# Nanobody design against a blue copper domain protein

The binder covers a mostly loop-built surface of an Actinomycetes blue (type 1) copper domain-containing protein: a hydrophobic patch, an acidic loop and a stretch rich in glycine and alanine.

Target sequence: MALAAGAGVIMLAACGSTGSAGPAASGGTPAGSMPGMHMPKAAAQPGKAVAANTVAIKNFAFAPAAVTVRVGTTVTWTNTDEEPHTVSATSGPFHSGALINGATYRYTFTKPGQYQYLCTIHPFMHGNVVVTQ

Starting nanobody (VHH, 118 residues): QVQLVESGGGLVQAGGSLRLSCAASGSSFIFNAMGWYRQAPGKQRDFLAVIGSRGNTRYADSVKGRFTISRDNAKNTAYLQMNSLKVEDTAVYYCAAFYFGLYPEEYWGQGTQVTVSS

The predicted pose of the binder on its target:
């Protein structure tokens, strides 16, 4: 995503997986951007979105993994893991920073649609917000 | 330089077990998470399991109940115990480690081949 590359994070080179030393040496590879590193679909198994406006982040998962809300609803994410996590839309407008243990992130959905998101630190973590009229 | 080296792969009969190890060297820090992935020929690399620094875990549905991830922070090593192996488990298995310093970083091993014969 060219826009994400320009957001002040390290440019996504996308090629090569040289995940040796940190950013100063081999140019670490941003999570989830490597070719051939196809992440599984959203990890939750609920079958369909749950009507809820709160999501816990626990054991490397968003719980519930899929929620449905009406336009105008604020969704709140709370990280209950000791590991930091993020809430970042794969092609939408919301992007948290790192959420340490106990931190929350809130976003108010003003347009209907499906909003896939993931943790940019642990890209196997997927979630979905379905926003209805 | 951070290096992840997998070991313990090999040939095993269906129904058997293998234990993979992933030793990390060259880091002065404990990774936030370590995990295992695999890639079968002609397929994309799939997530299998992850373990956080305090032992919290997550498993892919395809391996839950058969595979167990663990880690030893003192040795900077993660393990994958694989039981009840099936021919479909044949793949190159990769270790990953995740660290959030100034930005998220991921590190990968070279992979170890696991072949499950019928």
């Amino acid at each position: 995503m060219a826009l994400a590359a320009g957001a002040g994070v390290i440019m996504l080179a996308a090629c090569g997986s040289t995940g040796s030393a940190g950013p100063a040496a081999s140019g670490g590879t941003p999570a989830g951007s490597m070719p051939g590193m196809h992440m599984p679909k959203a990890a939750a198994q609920p079958g369909k979105a749950v009507a809820a406006n709160t999501v816990a982040i626990k054991n490397f998962a968003f719980a519930p993994a899929a929620v449905t809300v009406r336009v105008g609803t604020t969704v709140t994410w709370t990280n209950t893991d000791e590991e930091p996590h993020t809430v970042s839309a794969t092609s939408g407008p919301f992007h948290s920073g790192a959420l340490i243990n106990g931190a929350t992130y809130r976003y108010t959905f003003t347009k209907p649609g499906q909003y896939q998101y993931l943790c940019t630190i642990h890209p196997f973590m997927h979630g979905n917000v379905v926003v209805t009229q | 330089q951070v290096q992840l080296v997998e070991s313990g792969g090999g040939l095993v009969q269906a129904g058997g077990s293998l234990r993979l190890s992933c030793a990390a060297s060259g880091s002065s820090f404990i990774f936030n998470a370590m995990g295992w992935y695999r890639q079968a020929p002609g397929k994309q690399r799939d997530f299998l399991a992850v373990i956080g620094s305090r032992g919290n875990t997550r498993y892919a549905d395809s391996v839950k109940g058969r595979f167990t991830i663990s880690r030893d922070n003192a040795k900077n090593t993660a393990y994958l115990q694989m039981n009840s192996l099936k021919v479909e488990d044949t793949a190159v298995y990769y270790c990953a480690a995740f660290y959030f310093g100034l930005y998220p970083e991921e590190y990968w091993g070279q992979g170890t081949q696991v072949t499950v014969s019928s």

All structures and binding outcomes here are computed predictions, not measurements. Numbering is sequential along each chain, and mutations are always in the binder. Each trial is made from and compared with the running best, initially the starting design.

## Trial 1: N32K, V50Q, Y103Q

V50 in CDR2 rests against target F60 and F124, N32 in CDR1 grazes target E83 and P84, and Y103 in CDR3 has no steady partner. Predicted binding after these mutations is greatly reduced. No reliable pose emerges. A polar glutamine may suit the two phenylalanines poorly, though its effect is not isolated.

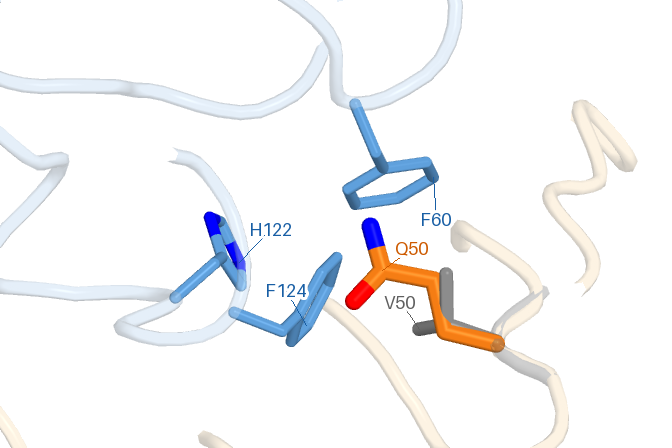
V50Q near target F60, H122 and F124, with the old side chain gray, the new one orange and target residues blue. Throughout, dashed lines are the polar contacts of just the one model drawn; the discussion ignores those that don't recur across predictions.

## Trial 2: R54H, N56I, Y107L

In CDR2, R54 forms a salt bridge with target E82 and N56 hydrogen-bonds to target E83, while Y107 in CDR3 makes no lasting contact. Bearing these substitutions, the binder is predicted to bind much less strongly. Its placement becomes uncertain. Isoleucine cannot replace asparagine's hydrogen bond, which may contribute.

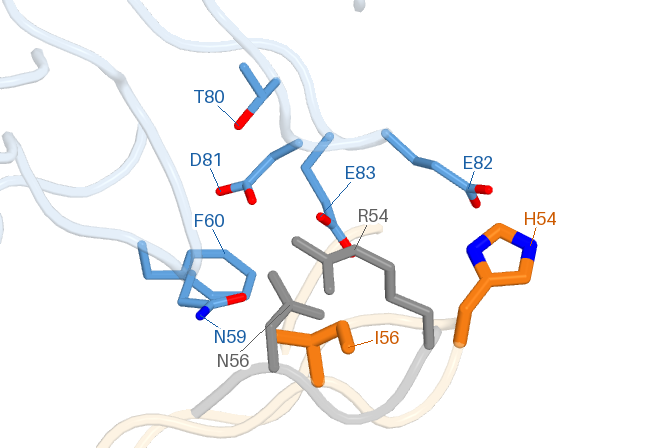
R54H and N56I beside target D81, E82 and E83.

## Trial 3: G52L

G52 in CDR2 lightly brushes target F60 and E83. The expectation is that G52L weakens binding greatly. The model finds no convincing pose, suggesting that leucine does not fit where glycine sits.

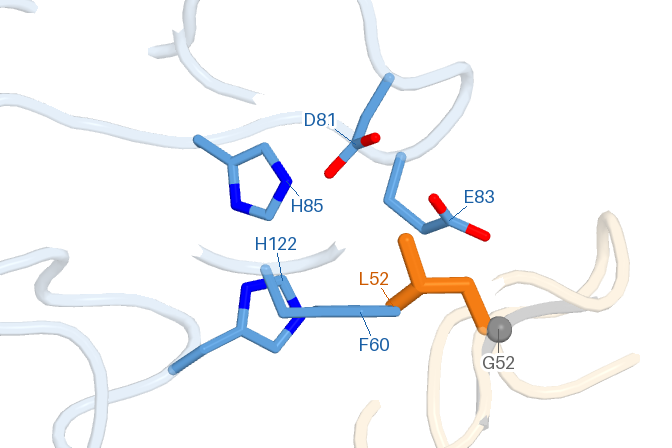
G52L near target F60, E83 and H85.

## Trial 4: S53D, N56H, R58Y

In CDR2, S53 grazes target E83 and N56 hydrogen-bonds to it. Binder R58 lies against target A43, F60 and A61 and hydrogen-bonds to the F60 backbone. Computed binding after these mutations is reduced. The binder adopts a different pose, with D53 just reaching target T90, H56 against target S91 and G92, and Y58 against target H95 and T120. Losing the original hydrogen bonds while adding an acid near an acidic loop may explain the move.

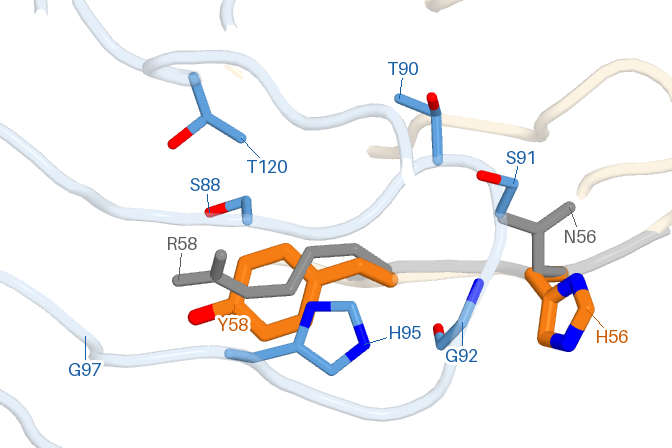
R58Y and N56H with target S91, G92, H95 and T120.

## Trial 5: A33F

A33 in CDR1 sits against target F60. With A33F, the binder is modelled to bind far less strongly. It cannot be placed reliably, probably because the added ring crowds target F60.

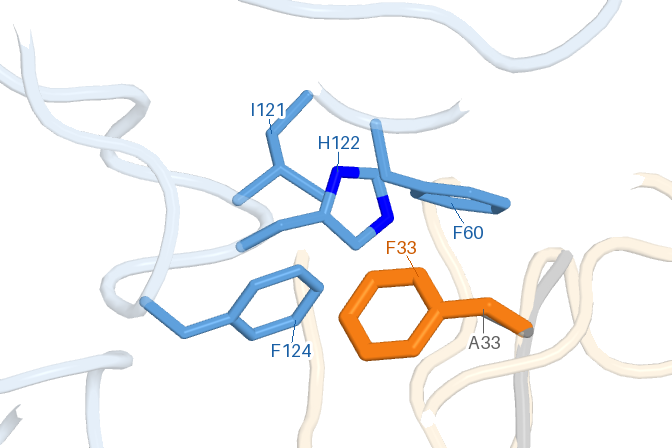
A33F near target F60, H122 and F124.

## Trial 6: R54N

R54 leans on target E82 and pairs with its charge. The prediction is that R54N weakens binding greatly. No dependable pose remains. A short, neutral asparagine may offer target E82 too little contact.

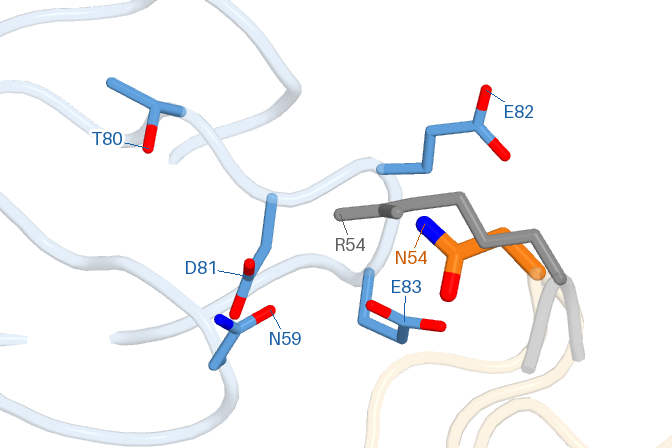
R54N beside target D81, E82 and E83.

## Trial 7: R58I

R58 spans target A43, F60 and A61, hydrogen-bonding to the F60 backbone. Modelled binding after R58I falls sharply. The pose is unresolved. Isoleucine lacks both the reach and the hydrogen-bond donors of arginine, and either could matter.

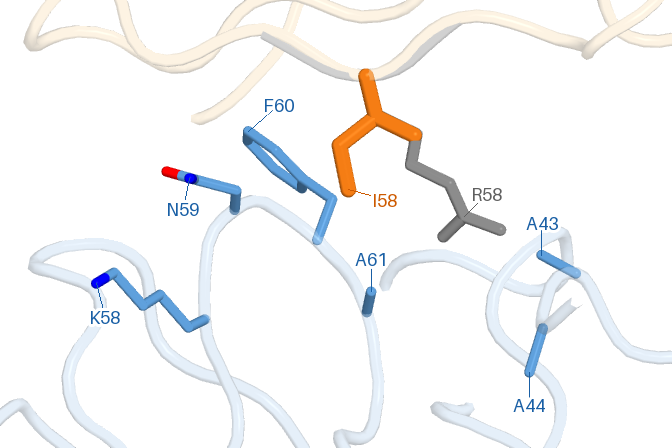
R58I near target A43, F60 and A61.

## Trial 8: V50F, S53I, Y107W

V50 contacts target F60 and F124, S53 skims target E83, and binder Y107 has no regular partner. Carrying these larger residues, the binder is expected to bind much less strongly. No clear pose results. Crowding at binder position 50 is plausible, but the three effects cannot be separated.

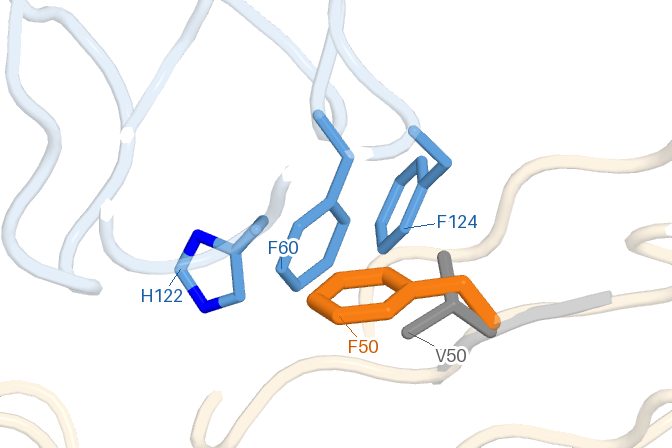
V50F near target F60, H122 and F124.

## Trial 9: G52Y, R54Q, F98E

G52 grazes target F60 and E83, R54 pairs with target E82, and F98 in CDR3 rests on target H122. These mutations are predicted to weaken binding greatly. The binder has no trustworthy placement. Added bulk, a lost charge pair and an acid replacing an aromatic ring could each be responsible.

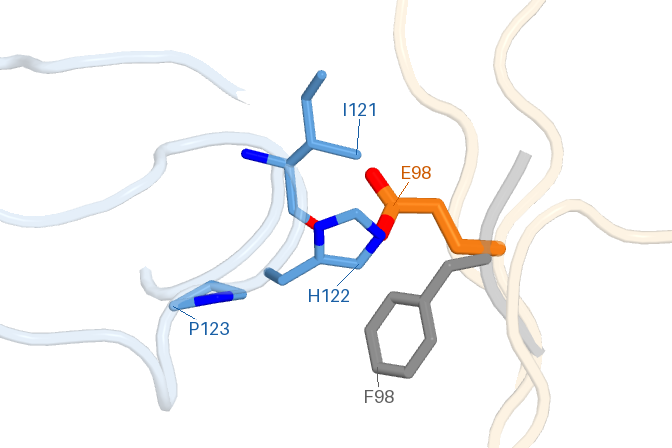
F98E near target I121, H122 and P123.

## Trial 10: A33M

A33 meets target F60 with only a methyl side chain. Predicted binding after A33M is reduced. Methionine keeps that contact, but the pose shifts: binder F98 trades target H122 for I121, binder R58 trades target A61 for F124, and binder P104 loses target I121. The longer side chain seems to displace the surrounding interface.

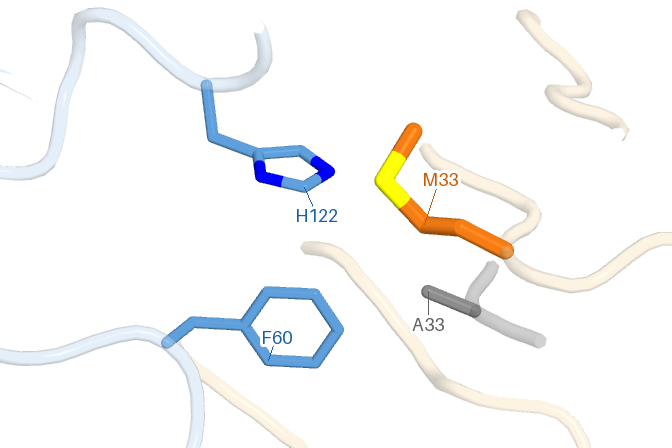
A33M with target F60 and H122.

## Trial 11: E105L

E105 in CDR3 has no consistent contact with the target. Bearing E105L, the binder is predicted to bind more strongly, and this variant becomes the running best. In a shifted pose, L105 lies against target G28, and binder E106 gains a hydrogen bond to the backbone of target G32. A nonpolar side chain probably suits this uncharged stretch better than a carboxylate.

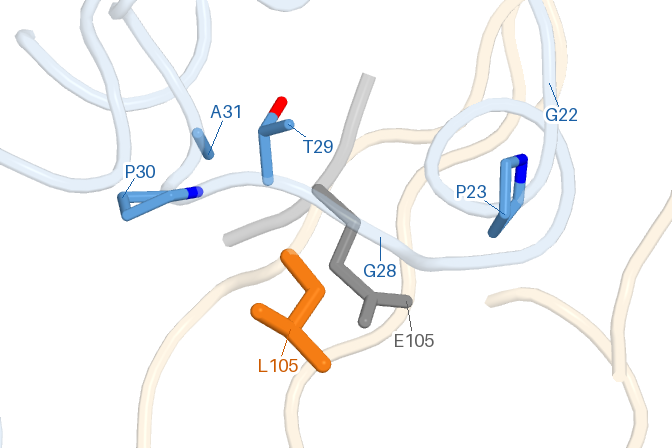
E105L beside target G28, T29 and P30.

## Trial 12: A33V

A33 rests on target F60. The expectation is that A33V weakens binding. Valine touches target F60 and E83, but binder S53 loses a backbone hydrogen bond to that glutamate, F98 leaves target H122, and P104 leaves target A31. Even modest bulk here appears to cost contacts elsewhere.

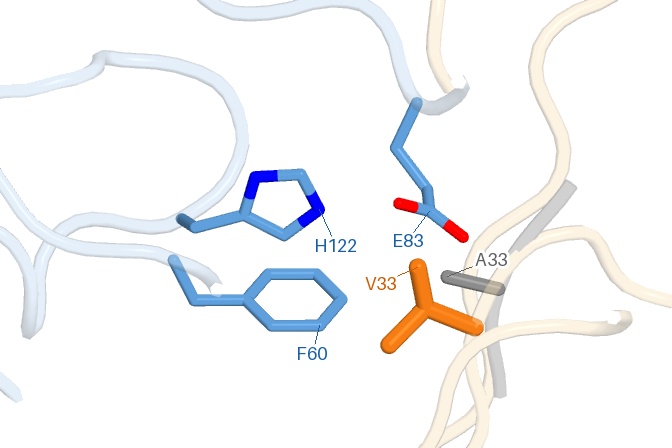
A33V with target F60, E83 and H122.

## Trial 13: G52A

G52 makes only glancing contact with target F60 and E83. Computed binding after G52A is greatly reduced. Alanine presses against both, while binder S53 and N56 lose their hydrogen bonds to target E83. One methyl group seems enough to disrupt this close fit.

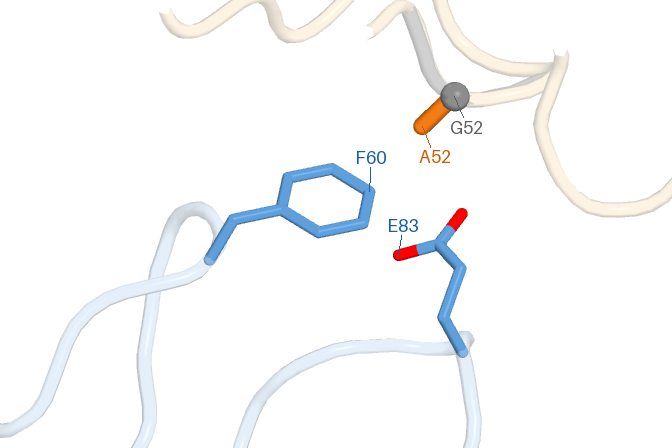
G52A with target F60 and E83.

## Trial 14: G52S, F100L, P104N

G52 skims target F60 and E83. In CDR3, F100 covers target P84 and A98, while P104 touches target A31 and I121 and shares a backbone hydrogen bond with that alanine. With these substitutions, the binder is modelled to bind far less strongly. Its pose is uncertain. Given trial 13, losing glycine may suffice, although the CDR3 changes could contribute.

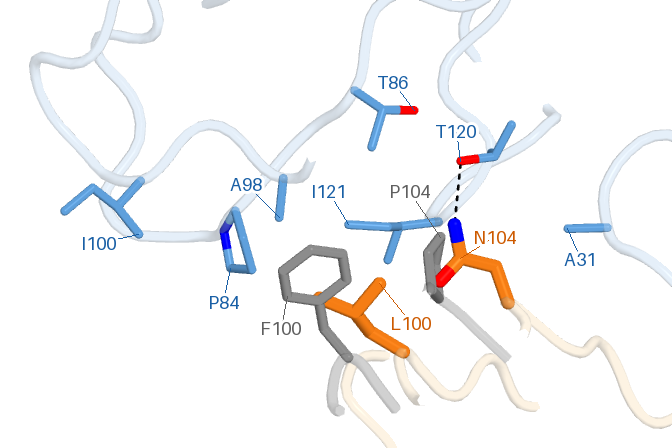
P104N and F100L near target A31, P84, A98 and I121.

## Trial 15: E106I

E106 in CDR3 contacts target P30 and A31, hydrogen-bonds to target G32, S33 and M34, and pairs backbone to backbone with target T29. The prediction is that E106I strengthens binding, so it joins E105L in the running best. Isoleucine keeps the backbone pairing and nestles against target A31 and P123. As the pose shifts, F98 reaches target F124, P104 reaches target T120, and N32 hydrogen-bonds to target H122. Nonpolar contact linking the glycine-rich stretch to the hydrophobic patch apparently outweighs the lost hydrogen bonds.

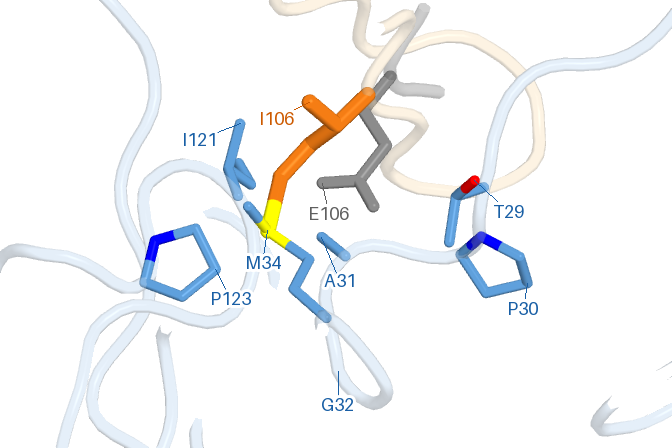
E106I with target T29, A31, M34 and P123.

## Trial 16: N32K, R54H, L105F

N32 hydrogen-bonds to target H122, R54 forms its salt bridge with target E82, and L105 touches target G28. Predicted binding after these mutations is improved, and all three are carried forward. The pose shifts, and F105 covers target G28 and T29. H54 stays against target E82 without the salt bridge, and K32 only grazes target E83 and P84. Binder F100 loses target P84, and binder Y107 loses target G27 and G28.

A flat ring may suit the exposed backbone around target G28, but no mutation can be credited alone. N32K and R54H also appear in trials 1 and 2, so a poor combination need not rule out each member.

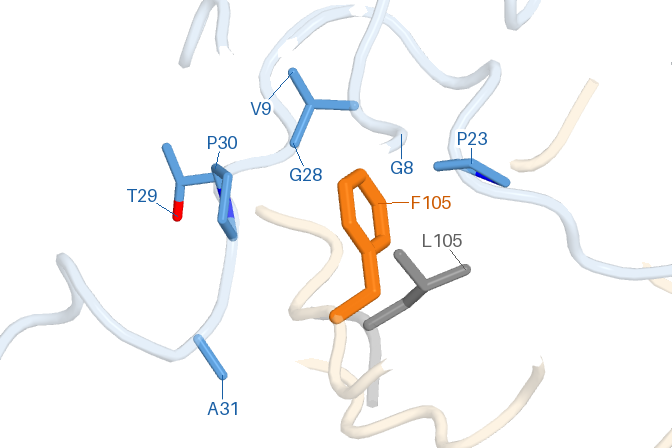
L105F beside target G28, T29 and P30.

## Trial 17: Y107T

Y107 has no stable target contact in the running best. Bearing Y107T, the binder is predicted to bind with about the same strength, and the mutation is not kept. Threonine brushes target A25, and binder I106 loses contact with target M34 as the pose shifts. The tyrosine ring probably contributes little.

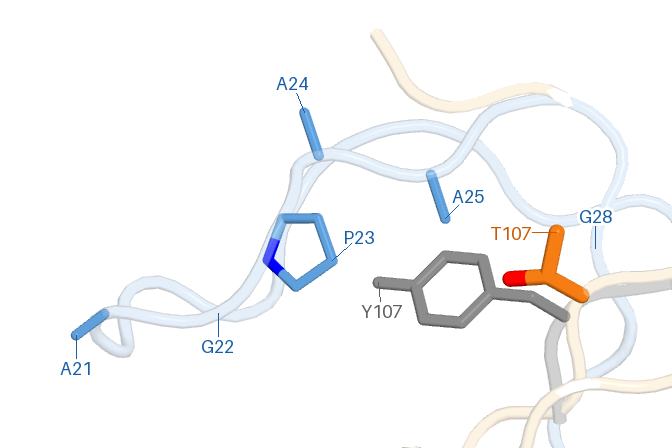
Y107T near target A24, A25 and G28.

## Trial 18: G52F

G52 still lies just within reach of target F60 and E83. The expectation is that G52F weakens binding greatly. No reliable pose is found, again suggesting that there is no room for a side chain.

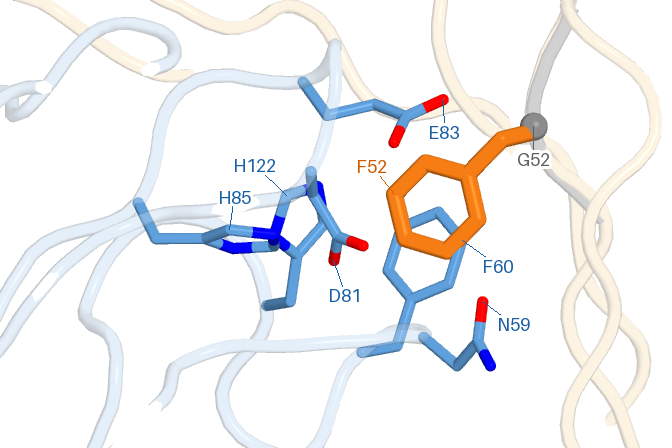
G52F near target F60, E83 and H122.

## The overall best design

The trial 16 design is the overall best, carrying N32K, R54H, E105L followed by L105F, and E106I. Its predicted binding is far better than the start's, and its interface is modelled with confidence.

Final sequence: QVQLVESGGGLVQAGGSLRLSCAASGSSFIFKAMGWYRQAPGKQRDFLAVIGSHGNTRYADSVKGRFTISRDNAKNTAYLQMNSLKVEDTAVYYCAAFYFGLYPFIYWGQGTQVTVSS

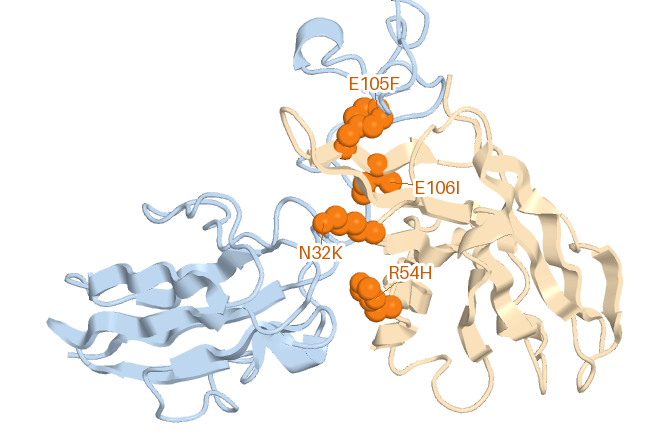
The final complex, with the target pale blue, the binder pale orange and side chains that differ from the start as orange spheres.

## What this target wants from a binder

The predictions favor a snug nonpolar core: binder A33, F47, V50 and F98 around target F60, H122 and F124, with binder F100 and P104 on target I121. They favor hydrogen-bond donors alongside it, N56 for target E83 and R58 for the backbone of target F60. Against target E82, binder position 54 takes arginine or, in the final combination, histidine.

The predicted gains center on CDR3, where hydrophobic residues at binder positions 105 and 106 join framework W108 along target G27 to P35. Glutamate is less favored at both positions.

The changes to avoid, according to the predictions, are any side chain at binder G52, extra bulk at A33, asparagine at 54 and isoleucine at 58. Replacing binder V50 also looks risky, though it is tested only in combinations.